The binder covered a helical patch on an RNA polymerase sigma-70 region 4 domain-containing protein, where exposed hydrophobic side chains lay beside charged and polar ones and a short loop.

Target sequence: MSTYEEVKKHFLCECQSYTYYEQKIAELQRDEAIYPLKAELFLAHADYARRMNYVKDKLSQLDDTTRAMIEYRYIKGFSAEKTSNIVGYAREEIPRKINKNLKKVLTM

Starting binder, a 93-residue miniprotein: GEEELRDATERFEEVLPDNEIASRIGEVILDNLGKPISQFGAKMLINALMEVALQEGDVSEELEALREEILASDPITIEQIAEFIELIIREKQ

The predicted pose of the binder on its target:
Amino acid sequence: MSTYEEVKKHFLCECQSYTYYEQKIAELQRDEAIYPLKAELFLAHADYARRMNYVKDKLSQLDDTTRAMIEYRYIKGFSAEKTSNIVGYAREEIPRKINKNLKKVLTM
Amino acid sequence: GEEELRDATERFEEVLPDNEIASRIGEVILDNLGKPISQFGAKMLINALMEVALQEGDVSEELEALREEILASDPITIEQIAEFIELIIREKQ
Repeated sequence: MSTYEEVKKHFLCECQSYTYYEQKIAELQRDEAIYPLKAELFLAHADYARRMNYVKDKLSQLDDTTRAMIEYRYIKGFSAEKTSNIVGYAREEIPRKINKNLKKVLTM
Repeated sequence: GEEELRDATERFEEVLPDNEIASRIGEVILDNLGKPISQFGAKMLINALMEVALQEGDVSEELEALREEILASDPITIEQIAEFIELIIREKQ
């Protein structure tokens, strides 16, 4: 697997986990006052925040259309057909546009 | 500012070289220099630093008072975080 293919796989996996990281941070905030080990709470929060920030940073470098495609397909988990209907591109064009523009951002 | 926080954090790690939790907290601070910190994250950082200070011995009334003052701030600033770290260092040397 090429360096780009490895970085792409990792980035998309982090996108798929983005909502999970949001949920975990909300749980930490809700439970903050009763959490017995404050250092572990801080370190867990920092790790989820770092993973979310990695995704946000890369998405911010993409054009609006490609960013929306990734958000619907990977963060929200919509089907290729549902994503196609929302963004107005053919189903087969979505993976091509994502790959083309992610390559630019992830290999800089 | 940011440079003062970096210097304080590096010294904090040096003063507590055998404390793995202190080292992990320090690395998080250093990795995030120059980036915004949420109010929640800042509160948890202050409480994490206090927990480390308590693990390493008694803490002064001055440190307890500073902790409460900082936690009451909105927003908590990086200057306040650096000040808190510096006081811990001073008391643990």

All structures and binding outcomes here were predicted computationally, and none was measured in an experiment.

The binder's second and third helices met around the target's Phe42, and the third also reached target residues Gln29, Glu32, Leu37 and Lys38. Each design was made from, and compared with, the best so far, called the reference.

## Design 1

Ala48Pro/Glu51Met changed the binder's third helix. Ala48 had rested against the target's Ala39 and Phe42, while Glu51 touched target Leu37 and Lys38 and hydrogen-bonded to the backbone of Lys38 and Ala39. The pair was likely a major setback.

No reliable bound arrangement emerged. Proline can disrupt a helix, and methionine cannot reproduce a carboxylate's hydrogen bonds, so either could have been responsible.

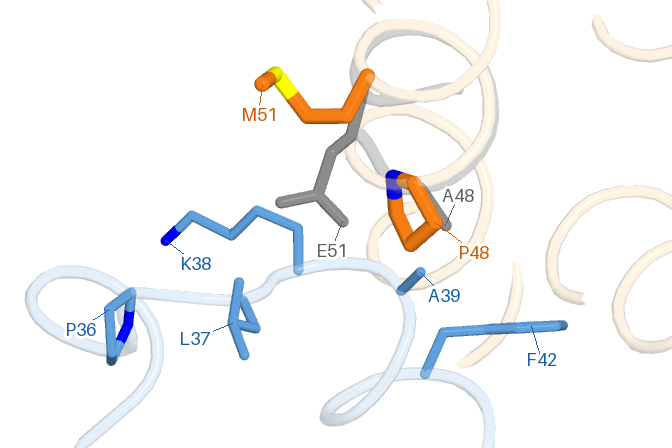
Ala48Pro/Glu51Met overlaid on the earlier pose near target Leu37, Lys38, Ala39 and Phe42, with old side chains gray, new ones orange and target residues blue. Dashes in these pictures mark polar contacts in a single prediction; the description keeps to bonds found in a majority of the models.

## Design 2

In Arg24Lys/Leu45Phe, the binder's Arg24, on the second helix, had lain against target Leu43, and its Leu45, on the third, against target Phe42. The resulting binder was predicted to be much looser than the reference.

Its placement was uncertain. Lysine kept the charge with less reach, while phenylalanine may have crowded the target's ring.

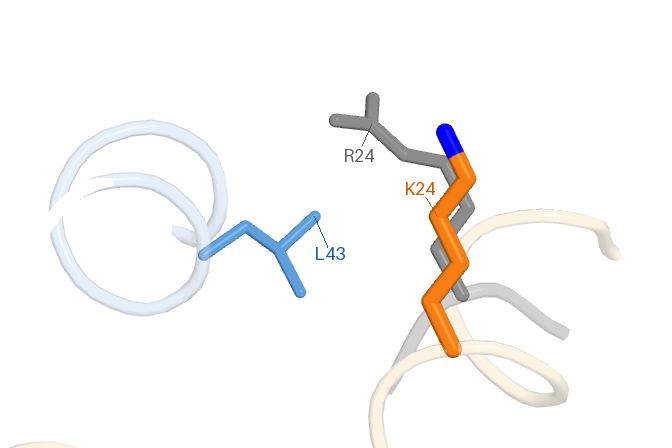
Arg24Lys beside target Leu43.

## Design 3

Ile25Met/Ser38Ala altered a second-helix residue touching target Phe42 and a binder loop residue grazing target His45. On the prediction, I would call this a heavy loser for binding.

The complex could not be modelled with confidence. Methionine is more flexible than isoleucine and may have supported the ring less well, though losing the serine hydroxyl could also have mattered.

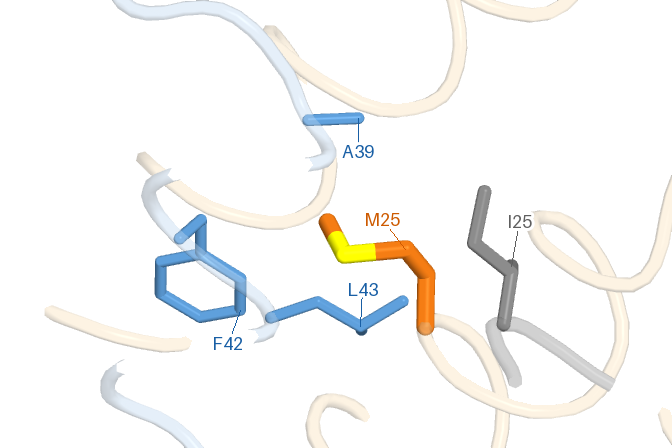
Ile25Met near target Ala39, Phe42 and Leu43.

## Design 4

Ile25Leu/Leu45Phe replaced two binder residues that met target Phe42 from neighboring helices. Incorporating them sharply reduced predicted affinity.

Again there was no dependable pose. Both substitutions preserved hydrophobicity, which suggested that shape mattered around this ring.

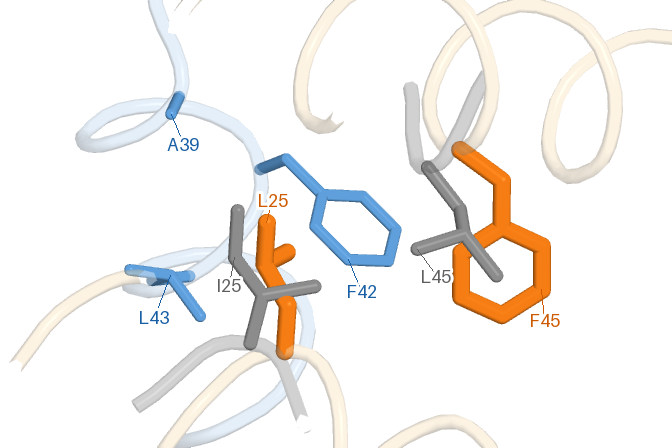
Ile25Leu/Leu45Phe near target Ala39, Phe42 and Leu43.

## Design 5

Leu45Tyr/Glu51Ile changed the binder's leucine against target Phe42 and its glutamate at the backbone of target Lys38 and Ala39. Predicted binding after these substitutions was greatly reduced.

The binder found no convincing position. Tyrosine added bulk and a hydroxyl at a hydrophobic contact, and isoleucine offered no side-chain hydrogen bonds; either was a plausible cause.

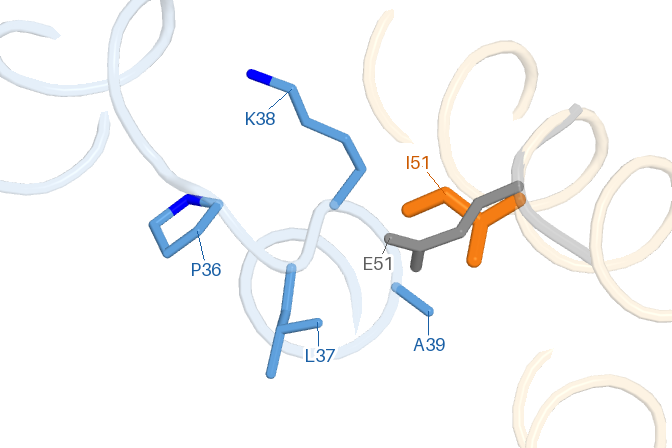
Glu51Ile overlaid on the earlier pose near target Leu37, Lys38 and Ala39.

## Design 6

Val28Asp/Asn47Asp introduced two negative charges. The binder's Val28, on the second helix, had touched target Phe42 and Ala46, and its Asn47, on the third, target Lys38. According to the structural model, the pair strongly decreased binding.

The docking was too uncertain to read. Burying aspartate against nonpolar residues would probably be costly, but the two substitutions were not separated.

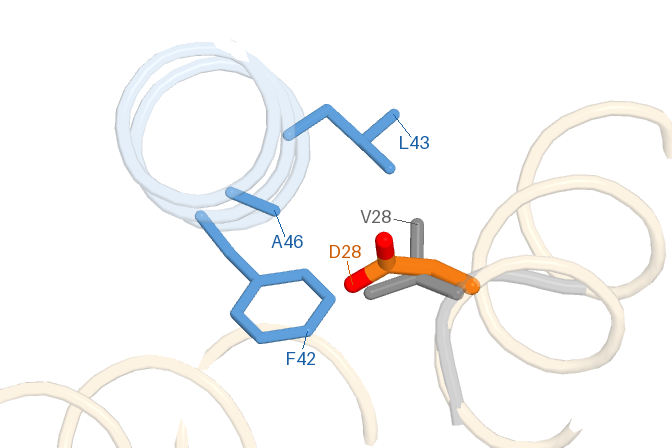
Val28Asp overlaid on the earlier pose near target Phe42, Leu43 and Ala46.

## Design 7

Ala48Ser/Glu51Val revisited the binder's alanine against target Ala39 and Phe42, and its glutamate beside target Leu37 and Lys38. This was likely a large step backward.

No trustworthy complex resulted. Serine brought polarity to a nonpolar spot, and valine, like methionine and isoleucine before it, presumably forfeited the hydrogen bonds to the target's backbone.

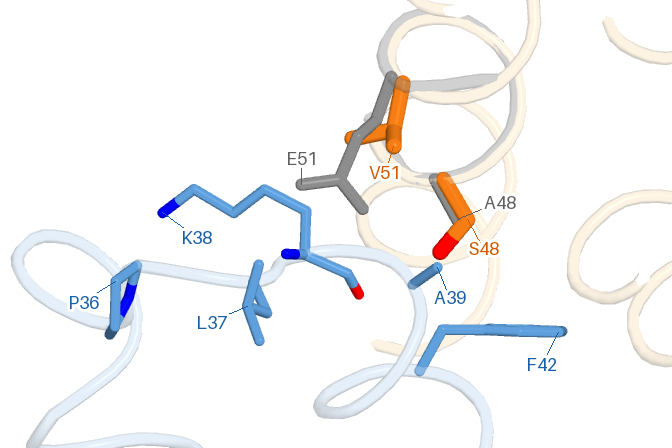
Ala48Ser/Glu51Val overlaid on the earlier pose near target Leu37, Lys38, Ala39 and Phe42.

## Design 8

Ile21Thr/Gly41Ile altered two marginal contacts. The binder's Ile21, on the second helix, had brushed target Ala39, and its Gly41, on the third, target Phe42 and His45. The result was predicted to bind more tightly and became the reference.

Ile41 now sat against target His45, which the binder's Phe40 relinquished. Thr21 lightly touched target Ala39 and Leu43, and binder Ile25 gained contact with Leu43. Replacing glycine plausibly filled a gap and steadied the helix, although Thr21 may have contributed.

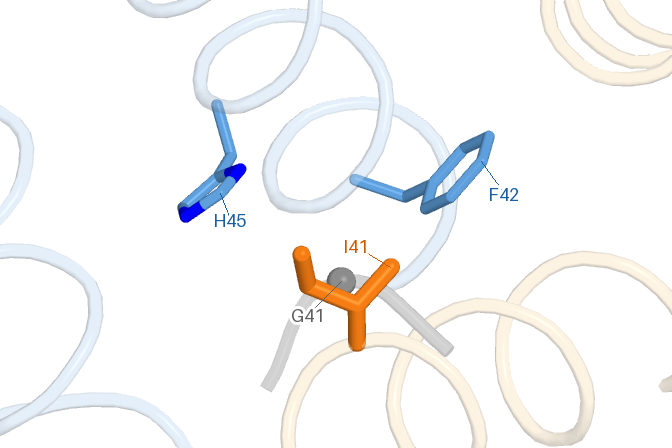
Gly41Ile beside target Phe42 and His45.

## Design 9

Gln39Asn/Phe40Ile changed adjacent residues on the binder's third helix. Gln39 had no persistent target contact, while Phe40 lay against target Gln29 and Glu32. I would call this a predicted winner, and it was carried forward as the reference.

Asn39 stayed clear of the target, and Ile40 retained only Gln29. Binder Met44 reached target Glu32, and binder Asn47 hydrogen-bonded to Glu32 while shifting from target Lys38 to Leu37. Binder Glu51 lost its bond to the Lys38 backbone. Removing the bulky ring may have let the helix settle differently, but neither substitution was tested alone.

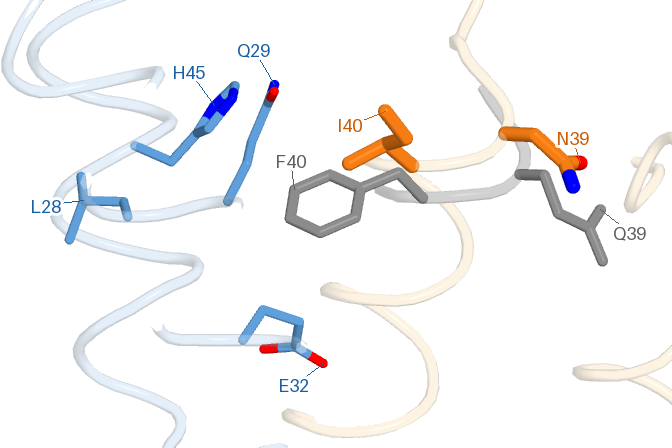
Gln39Asn/Phe40Ile near target Gln29, Glu32 and His45.

## Design 10

Arg67Asp/Ile89Ala lay outside the main interface. The binder's Arg67, on the fourth helix, had skimmed target Pro36 and Leu37, and its Ile89, on the fifth, made no lasting contact. Incorporating the pair boosted predicted affinity, making this the reference.

Neither new residue engaged the target. On the binder, Ile40 gained target Glu32, Asn47 returned to target Lys38, and Glu51 recovered its bond to that lysine's backbone, while Asn47 and Met50 left target Leu37. The benefit seemed indirect, and the contacts did not reveal its origin.

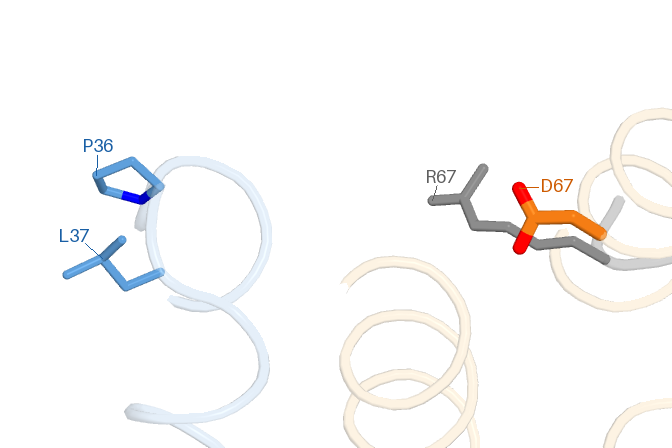
Arg67Asp near target Pro36 and Leu37.

## Design 11

Arg11Ala/Glu20Pro changed the binder's first and second helices at positions without regular target contact. Binding afterward was computed to be far weaker.

No well-defined pose was found, and no direct contact explained why. Proline might have disturbed the second helix, or the lost charges might have supported the fold.

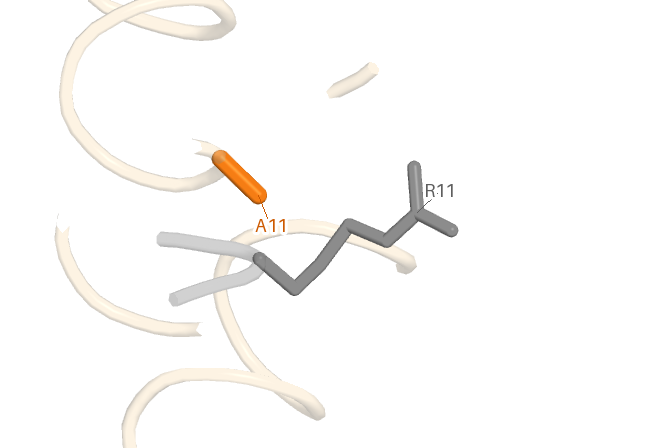
Arg11Ala, with no target residue close enough to be drawn.

## Design 12

Glu64Lys/Glu86Gln removed acidic side chains from the binder's fourth and fifth helices, neither in sustained contact with the target. According to the model, binding decreased greatly.

The new residues also stayed away, yet binder Ile40 lost target Glu32 and binder Glu51 no longer rested against target Lys38. The more positive charge may have acted indirectly, but these small contact changes hardly explained so large a drop.

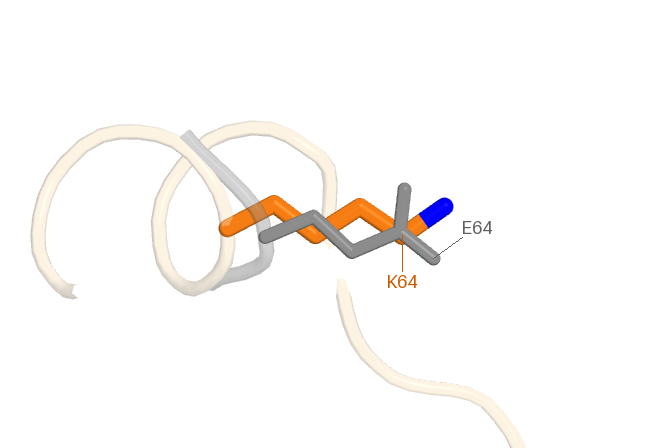
Glu64Lys, with no target residue within drawing range.

## Design 13

Met44Leu/Leu45Phe changed the middle of the binder's third helix. Met44 had spanned target Gln29, Glu32, Leu41, Phe42 and His45, and Leu45 adjoined Phe42. The pair was likely a severe setback.

The bound position was unresolved. Leucine may have lacked methionine's reach. Every design with an aromatic residue at binder position 45 had also fared badly, though always with a second substitution.

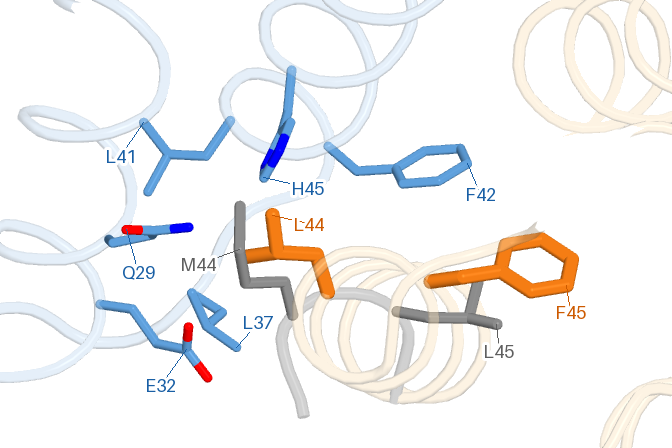
Met44Leu/Leu45Phe near target Gln29, Glu32, Leu41, Phe42 and His45.

## Design 14

Glu3Gln/Arg11Ala neutralized two residues on the binder's first helix, neither steadily touching the target. The resulting binder was predicted to be about as tight as the reference, which was retained.

Both positions remained off the interface. Since Arg11Ala was tolerated here, Glu20Pro became the likelier cause of the loss in design 11.

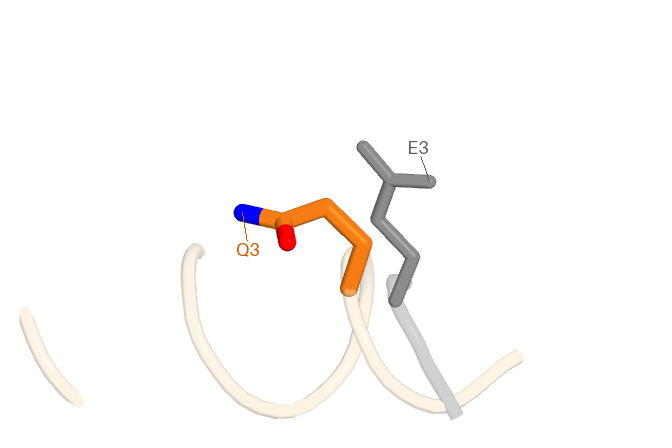
Glu3Gln, with no target residue near enough to be shown.

## Design 15

Ile40Val/Met44Val shortened two side chains on the binder's third helix. Both had touched target Gln29 and Glu32, with Met44 also covering target Leu41, Phe42 and His45. I would call this a substantial loser for predicted binding.

Val40 kept only Gln29, and Val44 only Leu41 and Phe42. The valines were probably too short to cover this side of the patch, consistent with a need for reach at position 44.

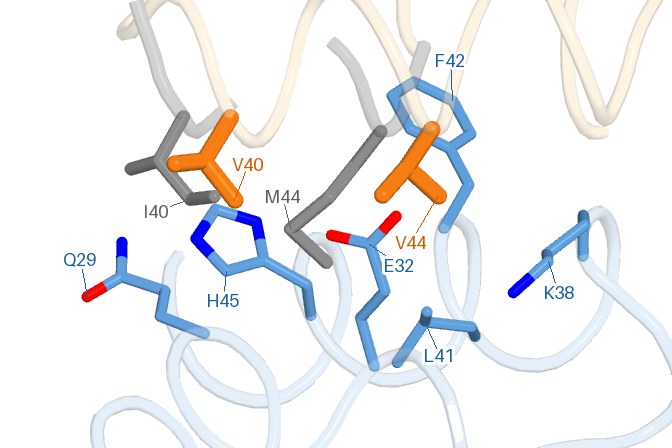
Ile40Val/Met44Val near target Gln29, Glu32, Leu41, Phe42 and His45.

## Design 16

Ile41Leu/Asn47Asp replaced the binder's third-helix isoleucine against target His45 and its asparagine against target Lys38. Incorporating them was expected to reduce affinity steeply.

Leu41 on the binder touched target Phe42 as well as His45. Asp47 kept Lys38 but brought its negative charge close to target Glu32, which binder Ile40 no longer touched. Repulsion was a likely contributor, fitting design 6 too, although the leucine could not be excluded.

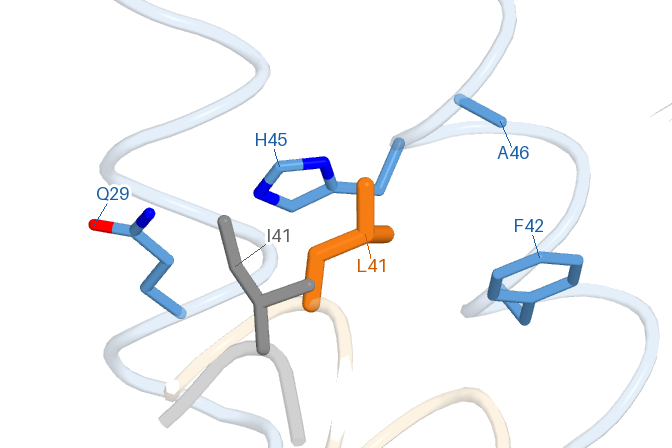
Ile41Leu near target Phe42 and His45.

## What the target wanted

Design 10 was the best overall, carrying Ile21Thr/Gln39Asn/Phe40Ile/Gly41Ile/Arg67Asp/Ile89Ala. It had a confidently modelled interface and was predicted to bind far better than the starting design.

Final binder: GEEELRDATERFEEVLPDNETASRIGEVILDNLGKPISNIIAKMLINALMEVALQEGDVSEELEALDEEILASDPITIEQIAEFIELIAREKQ

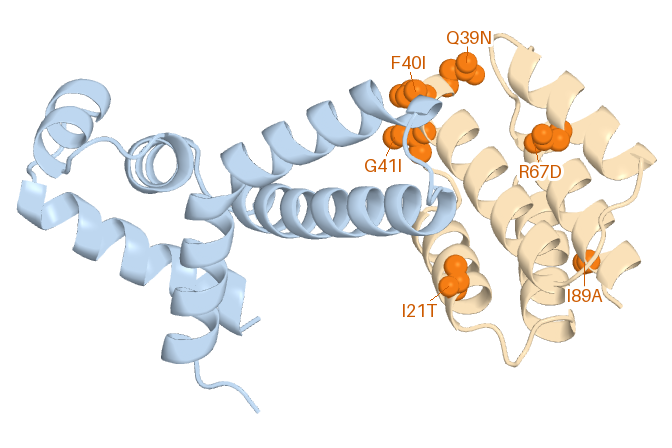
The final complex, with the target pale blue, the binder pale orange and side chains that differ from the start as orange spheres.

The predictions favored a close-fitting, nonaromatic, hydrophobic cradle for target Phe42, formed by the binder's Ile25, Val28, Met44, Leu45 and small Ala48, with Arg24 alongside at target Leu43. They favored long, flexible methionine at binder position 44, isoleucine at 40 against target Gln29 and Glu32, and isoleucine at 41 against target His45. At the polar edge, they favored neutral Asn47 between target Glu32 and Lys38, and Glu51 to accept hydrogen bonds from the backbone of target Lys38 and Ala39.

They disfavored aromatic residues at binder position 45, polar ones at 28 and 48, shorter ones at 44, a negative charge at 47, hydrophobic ones at 51, and proline in the contacting helices. Even distant substitutions could shift predicted binding. Because every design changed two residues, these preferences remained inferences from pairs.